# Designing an antibody Fv against the interaptin calponin-homology domain

The target is the calponin-homology (CH) domain of interaptin from Dictyostelium discoideum.

Target sequence: TKPSELMLNWVKSQISDYGHHIKDLTTSFQNGLLFCALVHKLVPEKLDYKSLSESDSLGNLTLAFEVANKELGIPSILDPHDIITTPDELSILTYISLFPKVYQ

Starting Fv, with each chain numbered sequentially: VH: QVQLVQSGAEVKKPGASVKVSCKGSGYDFLLEFAHWVRQAPGQRLEWIGEIFPILRITKYNQKFKGRVTLTVDISASTAYMELSSLRSEDTAVYYCARGDEDVPLAIWGQGTLVTVSS VL: DVVMTQSPLSLPVTPGEPASISCRSSQSLLSSKGNTRLNWYLQKPGQSPQLLIYGVSNRASGVPDRFSGSGSGTDFTLKISRVEAEDVGVYYCMQSRLDLDTFGQGTKVEIK

Predicted structure:
């Protein structure tokens, strides 16, 4: 089993109650809602998840990365523009791998 | 790149436990499986088990049936293998190694001799 | 359980000559993704094992092109086109397709 498959399954298990269809570590993350869900799960008072729109990818990504950095200390290593245009599995895997430690 | 440095040789009596450490270099170690393999004198290599450090997911060779425990210390980038209820046939060099499904056991530690004698 | 069988178990060689090591598995090593999970390692005297070949025929980084792997299904071969003195040691095949990573008995290659 590959690290990417294990991490994808971990993401699914953490935010299963958010109702997203999660297929991969690339296109599924483009609209930013999965990143927002991961952050909202830990600090729900810092991110108004219900107000988010699927169509505002840049806004969602920017919000997720900023709140994750400010509230959880997770460095903002991803560029929202790159996620929207050319989502990269290794980059996304690297970023979400920073979450399990914070979730503990 | 990734280096694996293991703890020193151990001499143990039957029935005791041993814990071998394997320090890796940085975050790539935590995203890669840590494997343990042993080699008794004159014998073939024998896979013991693996751990995915960031999620602490483990898989063990059934031969060791609950005598082996794999753990990690994330802050120290160190994997551990503990083998309990030691027997004389557990005398071996114990290796840690890293790899993934496509390129298995690509980088190996230097080995740790564990001698079990009465 | 998969049984990995190597032959020969001892292989004395003369430097400059070719060498060939056979490995047979009791079960097919072809994965559901279509890859074949057969790998080769060399353990030089007094050293840790080192990866030579992965996925039947792919040389690991830094491995000279005199080493080549071939085979399919259950029958595999490692060839050294011209043995050098530094090639002495014990060669292991290893399957990584099934539940337990499993090594062959080893083939001891030594200068004649």
């Amino acid at each position: 089993t590959k690290p990417s498959e294990l991490m994808l399954n971990w993401v699914k298990s953490q935010i299963s109650d958010y109702g997203h269809h999660i297929k991969d570590l690339t296109t599924s993350f483009q609209n930013g809602l999965l990143f927002c869900a991961l952050v909202h799960k830990l600090v729900p008072e810092k991110l108004d998840y219900k107000s988010l729109s699927e169509s505002d990818s840049l806004g969602n990504l920017t919000l997720a990365f900023e709140v994750a950095n400010k509230e959880l200390g997770i460095p903002s290593i991803l560029d929202p523009h790159d996620i929207i245009t050319t989502p990269d599995e290794l980059s996304i895997l690297t970023y979400i791998s920073l979450f399990p430690k914070v979730y503990q | 790149q990734v280096q694996l440095v293991q703890s020193g040789a151990e001499v143990k009596k039957p029935g005791a436990s041993v814990k071998v450490s394997c320090k890796g270099s940085g975050y790539d170690f935590l995203l890669e499986f840590a494997h343990w393999v042993r080699q008794a004198p004159g014998q073939r290599l024998e896979w013991i088990g693996e751990i995915f450090p960031i999620l602490r997911i483990t898989k063990y060779n059934q031969k060791f049936k609950g005598r082996v425990t794999l753990t990690v210390d994330i802050s120290a980038s160190t994997a551990y293998m503990e083998l309990s209820s030691l027997r004389s046939e557990d005398t071996a060099v114990y290796y840690c190694a890293r790899g993934d499904e496509d390129v298995p056991l690509a980088i190996w530690g230097q080995g740790t001799l564990v001698t079990v004698s009465s | 359980d998969v049984v990995m069988t190597q032959s020969p178990l001892s292989l004395p060689v003369t430097p400059g000559e070719p060498a060939s090591i056979s490995c047979r598995s009791s079960q097919s090593l072809l994965s559901s993704k279509g890859n074949t999970r057969l790998n080769w390692y060399l353990q030089k005297p007094g050293q840790s094992p080192q990866l030579l070949i992965y996925g039947v025929s792919n040389r690991a980084s830094g491995v000279p092109d005199r080493f080549s792997g071939s085979g399919s299904g259950t029958d595999f071969t490692l060839k050294i086109s011209r043995v050098e003195a530094e090639d002495v040691g014990v060669y292991y095949c290893m399957q990584s397709r099934l539940d337990l990573d499993t090594f062959g008995q080893g083939t001891k290659v030594e200068i004649k």

All structures and binding outcomes here are computed predictions, not measurements.

## Candidate 1

Problem: What happens when VH F33V, L55V and E101Q are combined?

Solution: The combination is predicted to be strongly deleterious. In the starting design, VH Phe33 rests against target Pro3 and Leu6, VH Leu55 covers target Leu6, Met7, Trp10 and Pro100, and VH Glu101 lies near target Glu5. The candidate cannot be placed reliably. Two small valines may underfill the hydrophobic interface, but the three effects are not separable. The starting design remains the incumbent.

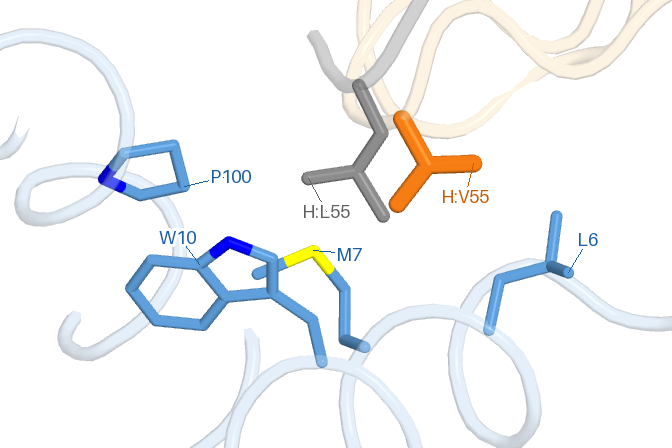
VH L55V overlaid on the earlier pose, with the old side chain gray, the new one orange, and target Leu6, Met7, Trp10 and Pro100 blue. In every panel, a dashed line is a polar contact in that particular model; some don't hold up in repeat predictions, and the text doesn't count them.

## Candidate 2

Problem: How does the charge reversal VH E101K in CDR-H3 fare?

Solution: It is predicted to be highly deleterious and is dropped. VH Glu101 sits close to the similarly charged target Glu5, so lysine might seem a natural partner, yet no dependable binding mode emerges. Simple charge pairing does not explain this result.

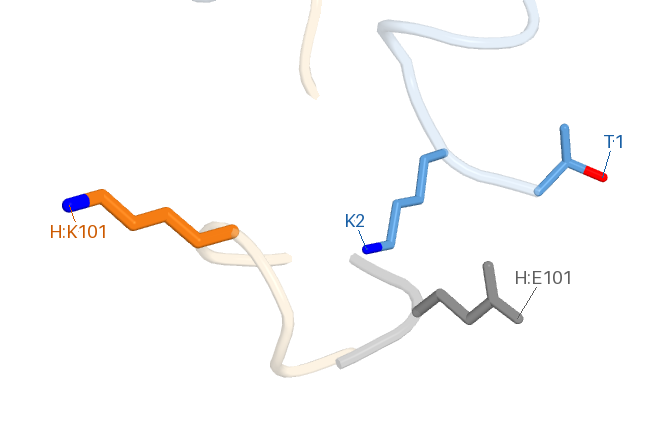
VH E101K overlaid on the earlier pose, beside target Thr1 and Lys2.

## Candidate 3

Problem: What is the effect of VH R56T in CDR-H2?

Solution: The predicted effect is neutral, so the incumbent stands. VH Arg56 only grazes target Gln104, and threonine makes no lasting contact. The long, charged side chain apparently contributes little in this design.

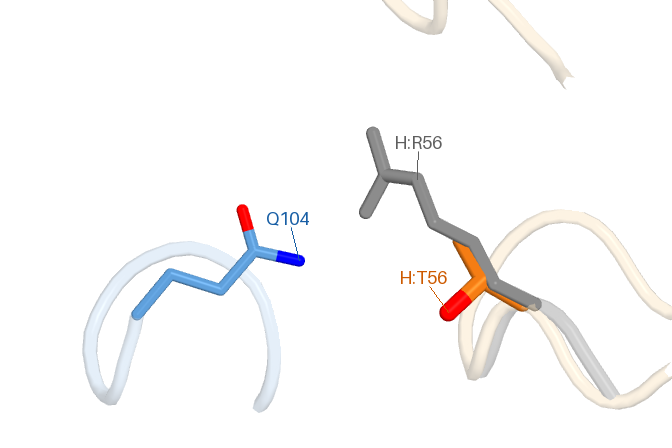
VH R56T near target Gln104.

## Candidate 4

Problem: What follows from VH L31Y in CDR-H1?

Solution: Tyrosine is predicted to be strongly deleterious and is not kept. VH Leu31 brushes target Pro3 and Ser97, whereas the candidate has no reliable pose. Even a lightly engaged position may lack room for a rigid aromatic ring.

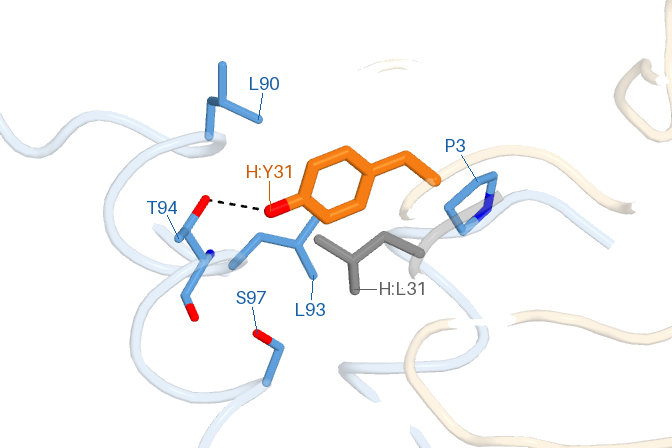
VH L31Y with target Pro3, Leu90, Leu93, Thr94 and Ser97.

## Candidate 5

Problem: VL K33D reverses a charge in CDR-L1. What is the result?

Solution: This replacement is predicted to be beneficial, and the candidate becomes the incumbent. VL Lys33 forms a salt bridge with target Glu5, while aspartate has no persistent partner, so the contacts do not explain the gain. A modelled salt bridge is not necessarily worth preserving.

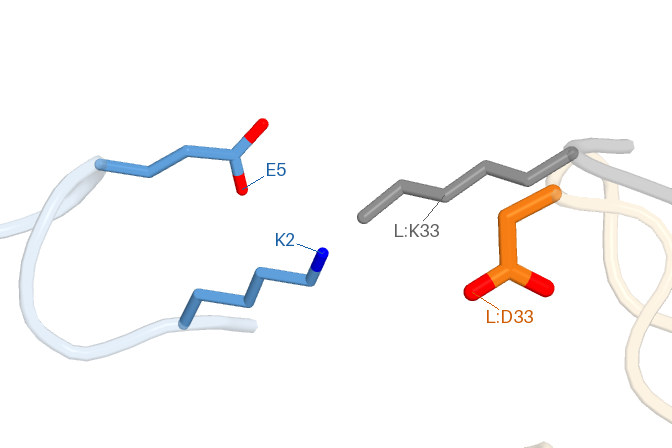
VL K33D with target Lys2 and Glu5.

## Candidate 6

Problem: With VL Asp33 in place, what do VH L30D, F52V and R56S do?

Solution: Together they are predicted to be severely deleterious, and none is retained. In the incumbent, VH Phe52 lies against target Pro3, Leu6 and Met7, VH Leu30 skims target Lys101, and VH Arg56 now hydrogen-bonds to target Gln104. The candidate's placement is uncertain. Losing the aromatic ring is a plausible cause, though the other replacements may share the blame.

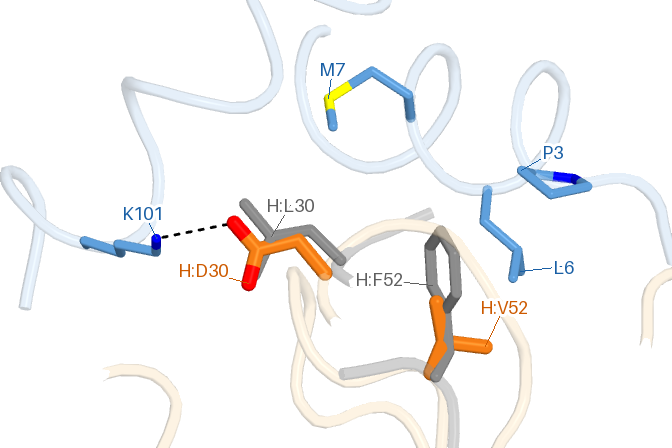
VH F52V and L30D with target Pro3, Leu6, Met7 and Lys101.

## Candidate 7

Problem: How does VH F52W, exchanging one aromatic residue for another in CDR-H2, compare with the incumbent?

Solution: The exchange is predicted to be strongly deleterious, so phenylalanine stays. Its fit against target Pro3, Leu6 and Met7 gives way to a poorly defined complex. Tryptophan is also hydrophobic, which suggests that size and shape matter here.

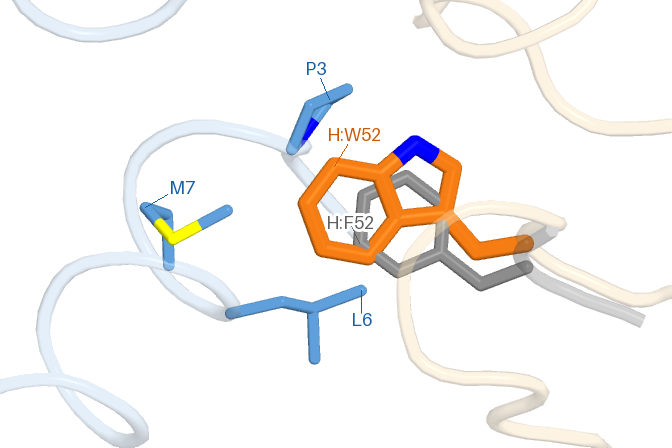
VH F52W facing target Pro3, Leu6 and Met7.

## Candidate 8

Problem: What comes of combining VH L30G, F52R and R56K?

Solution: A highly deleterious effect is predicted, and the incumbent holds. No convincing pose remains to support the contacts of VH Leu30 with target Lys101, VH Phe52 with target Pro3, Leu6 and Met7, or VH Arg56 with target Gln104. Arginine would bring charge to a nonpolar patch and glycine could loosen CDR-H1, but neither is tested alone.

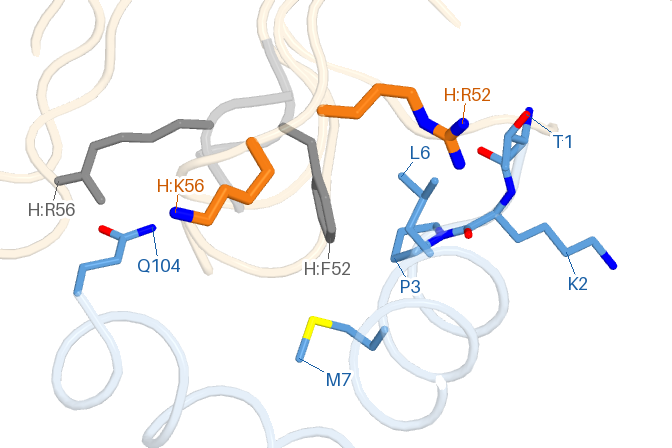
VH F52R and R56K overlaid on the earlier pose, with target residues including Pro3, Leu6, Met7 and Gln104.

## Candidate 9

Problem: How does VH L31Y behave now that the incumbent carries VL K33D?

Solution: Again it is predicted to be strongly deleterious and is discarded. VH Leu31 now nestles against target Leu93 and Ser97, and tyrosine leaves the binding mode unresolved. The same result in two backgrounds suggests that this helical surface prefers the smaller aliphatic side chain.

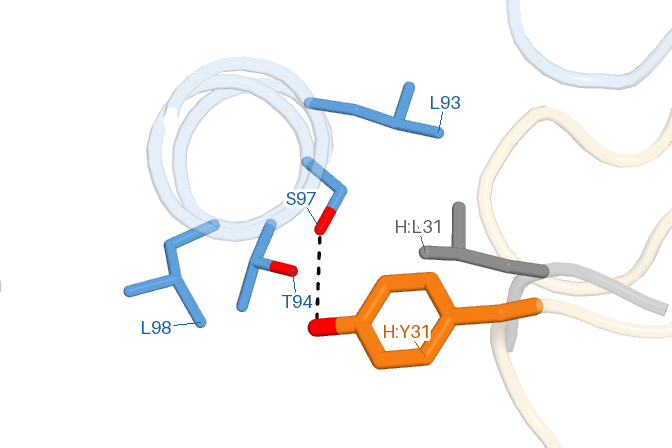
VH L31Y beside target Leu93, Thr94, Ser97 and Leu98.

## Candidate 10

Problem: What does VL L100T in CDR-L3 do?

Solution: It is predicted to be neutral and is not adopted. Neither side chain holds a contact with the target. Elsewhere, VH Glu101 gains contact with target Thr1 while VH Ile57 loses it with target Leu6, changes that may be minor or may cancel.

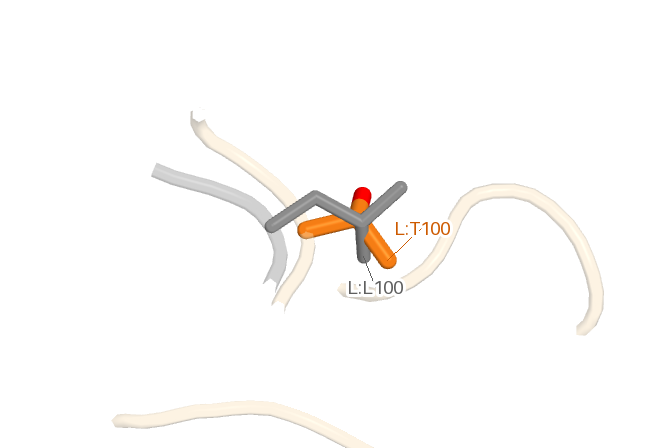
VL L100T, with no target residue close enough to be drawn.

## Candidate 11

Problem: VH D28N removes a negative charge from CDR-H1. How does it fare?

Solution: Asparagine is predicted to be beneficial and joins the incumbent. Neither residue steadily engages the target, but nearby VH Leu31 gains a hydrophobic contact with target Met7. The benefit may therefore be indirect, through a small adjustment of the loop.

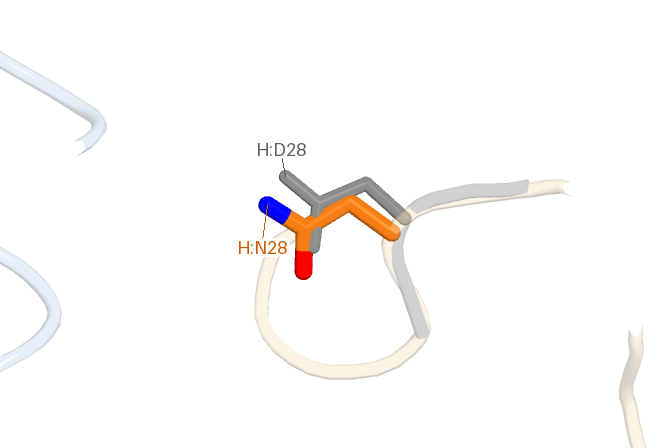
VH D28N, with no target residue within drawing distance.

## Candidate 12

Problem: What is the joint effect of VH I54A, VL S31D and VL V56A?

Solution: The set is predicted to be strongly beneficial, and all three enter the incumbent. In CDR-H2, VH Ile54 presses on target Pro100, whereas alanine lightly meets target Met7, Ser97 and Pro100. Neither VL position has a stable target contact before or after.

VH Leu30 gains packing against target Ser97. Meanwhile, VH Leu31 leaves target Met7, VH Ile57 leaves target Leu6, and VH Asp102 loses its salt bridge to target Lys2. The smaller alanine may let the loops seat better, but no single replacement can claim the gain.

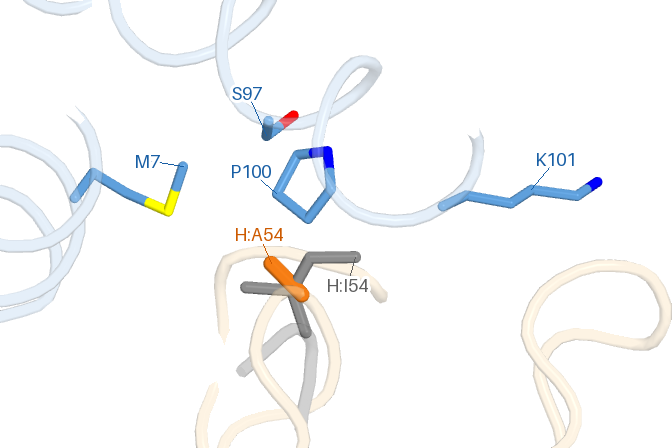
VH I54A with target Met7, Ser97, Pro100 and Lys101.

## Candidate 13

Problem: How does the new incumbent respond to VH F52L, A54I and E101D?

Solution: These replacements are predicted to be severely deleterious and are set aside. Beforehand, VH Phe52 covers target Pro3, Leu6 and Met7, VH Ala54 grazes target Met7, Ser97 and Pro100, and VH Glu101 brushes target Thr1 and Lys2. Afterwards, no trustworthy pose is found. Charge is conserved throughout, so altered shape is the likely cause, though its location is unclear.

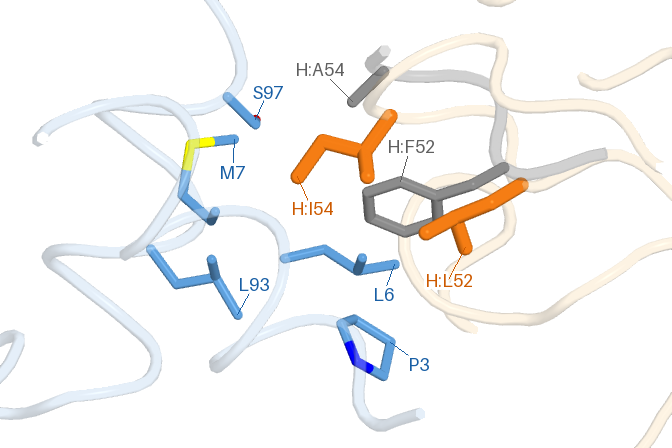
VH A54I and F52L with target Pro3, Leu6, Met7, Leu93 and Ser97.

## Candidate 14

Problem: What results from VH N28S, F33L and F52D?

Solution: The outcome is predicted to be strongly deleterious, leaving the incumbent unchanged. VH Leu33 keeps target Pro3 but loses Leu6, and VH Asp52 keeps target Pro3 and Leu6 but loses Met7.

The pose also shifts. VH position 28 trades a glancing contact with target Thr94 for packing against Leu90. VH Leu30 moves from target Ser97 to Thr94, and VH Leu31 from target Leu93 and Ser97 to Leu90. These new contacts probably cannot offset losing both rings and placing a carboxylate against nonpolar residues.

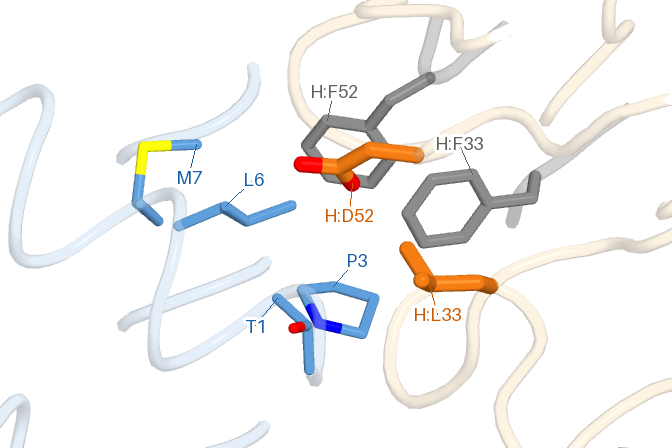
VH F52D and F33L with target Thr1, Pro3, Leu6 and Met7.

## Candidate 15

Problem: How do VH L30N, F33Y and L55G perform together?

Solution: This trio is predicted to be highly deleterious and is rejected. The incumbent sets VH Leu30 against target Ser97, VH Phe33 against target Pro3 and Leu6, and VH Leu55 against the patch around target Trp10. The candidate has no well-defined placement. Glycine removes a hydrophobic side chain and the other replacements add polarity, any of which could contribute.

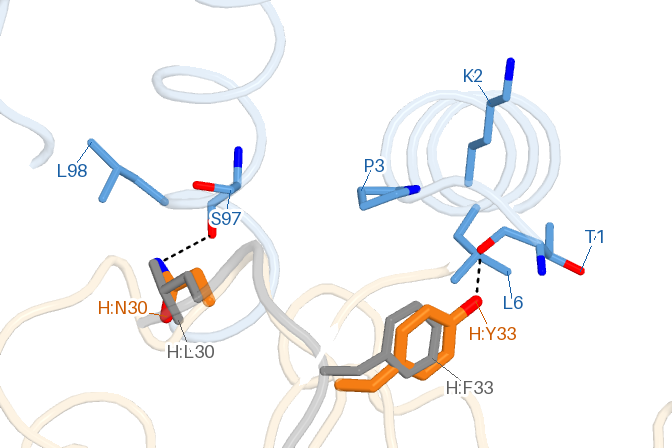
VH F33Y and L30N with target residues including Pro3, Leu6, Ser97 and Leu98.

## Candidate 16

Problem: What is the effect of VH L55R in CDR-H2?

Solution: Arginine is predicted to be strongly deleterious, so leucine is retained. VH Arg55 hydrogen-bonds to the backbone of target Leu6 and still lies against target Met7 and Trp10, but leucine's packing with target Leu6 and Pro100 is lost. The hydrogen bond probably cannot repay the poorer fit and the cost of partly burying a charge.

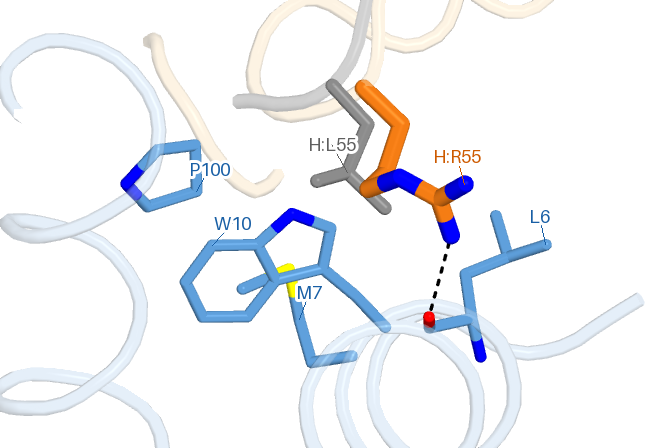
VH L55R among target Leu6, Met7, Trp10 and Pro100.

## Candidate 17

Problem: How does VH L55V fare on its own?

Solution: It is predicted to be deleterious, though less so than arginine, and is not carried forward. Valine preserves the contacts with target Met7, Trp10 and Pro100 but loses Leu6. Its nonpolar character seems to suit the patch, while its shorter reach leaves part uncovered.

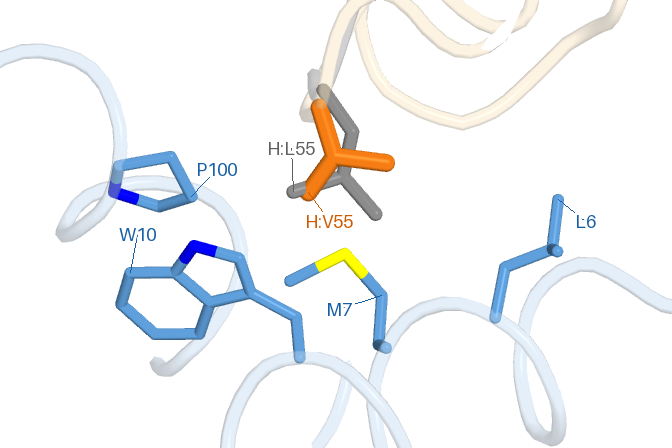
VH L55V among target Leu6, Met7, Trp10 and Pro100.

## Candidate 18

Problem: What happens with VH F52N alone?

Solution: The replacement is predicted to be severely deleterious, and the incumbent stays. With a small amide in place of the ring covering target Pro3, Leu6 and Met7, the Fv finds no reliable pose. Taken with the tryptophan result, this suggests that the position needs both hydrophobic surface and a particular shape.

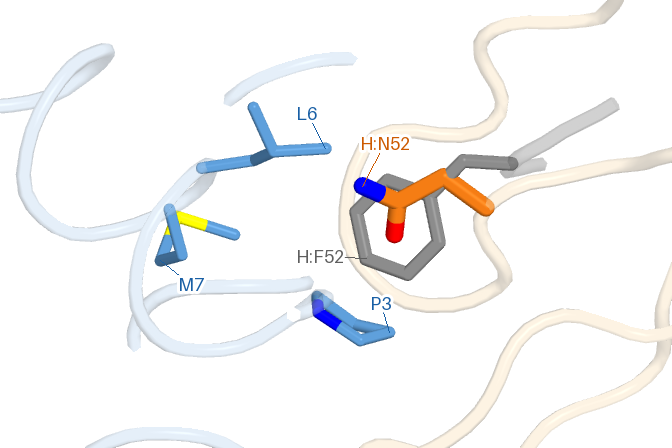
VH F52N facing target Pro3, Leu6 and Met7.

## The resulting design

The best design is candidate 12, which carries VH D28N and I54A with VL S31D, K33D and V56A. Together these replacements are predicted to be strongly beneficial relative to the start, and the interface is modelled with confidence.

Final sequence: VH: QVQLVQSGAEVKKPGASVKVSCKGSGYNFLLEFAHWVRQAPGQRLEWIGEIFPALRITKYNQKFKGRVTLTVDISASTAYMELSSLRSEDTAVYYCARGDEDVPLAIWGQGTLVTVSS VL: DVVMTQSPLSLPVTPGEPASISCRSSQSLLDSDGNTRLNWYLQKPGQSPQLLIYGASNRASGVPDRFSGSGSGTDFTLKISRVEAEDVGVYYCMQSRLDLDTFGQGTKVEIK

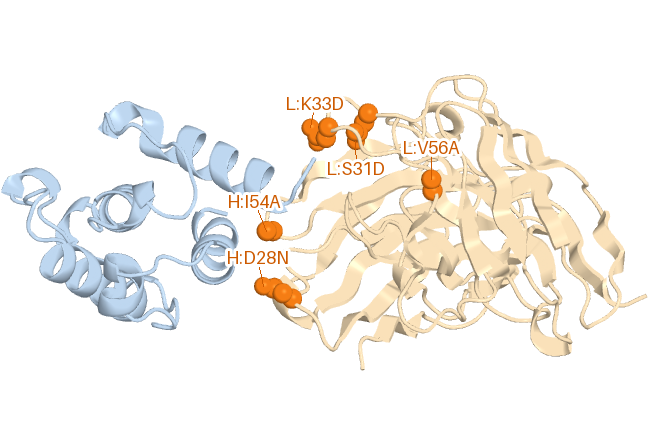
The whole final complex, with the target pale blue, the binder pale orange and side chains that differ from the start as orange spheres.

## What this target wants from a binder

The predictions favor hydrophobic CDR-H1 and CDR-H2 side chains fitted to the target's helices. The clearest preferences are phenylalanine at VH 52 against target Pro3, Leu6 and Met7, leucine at VH 55 across target Leu6, Met7, Trp10 and Pro100, and leucine at VH 31 against target Leu93 and Ser97. VH Phe33, on target Pro3 and Leu6, and VH Leu30, on target Ser97, complete the interface, although neither is varied alone.

Around this core, the predictions favor VH Asn28 and VL Asp33, and, as a group, VH Ala54 with VL Asp31 and Ala56. The salt bridges to target Lys2 and Glu5 appear dispensable. The predictions argue against tryptophan or a small polar residue at VH 52, tyrosine at VH 31, a shorter or positively charged side chain at VH 55, and lysine at VH 101.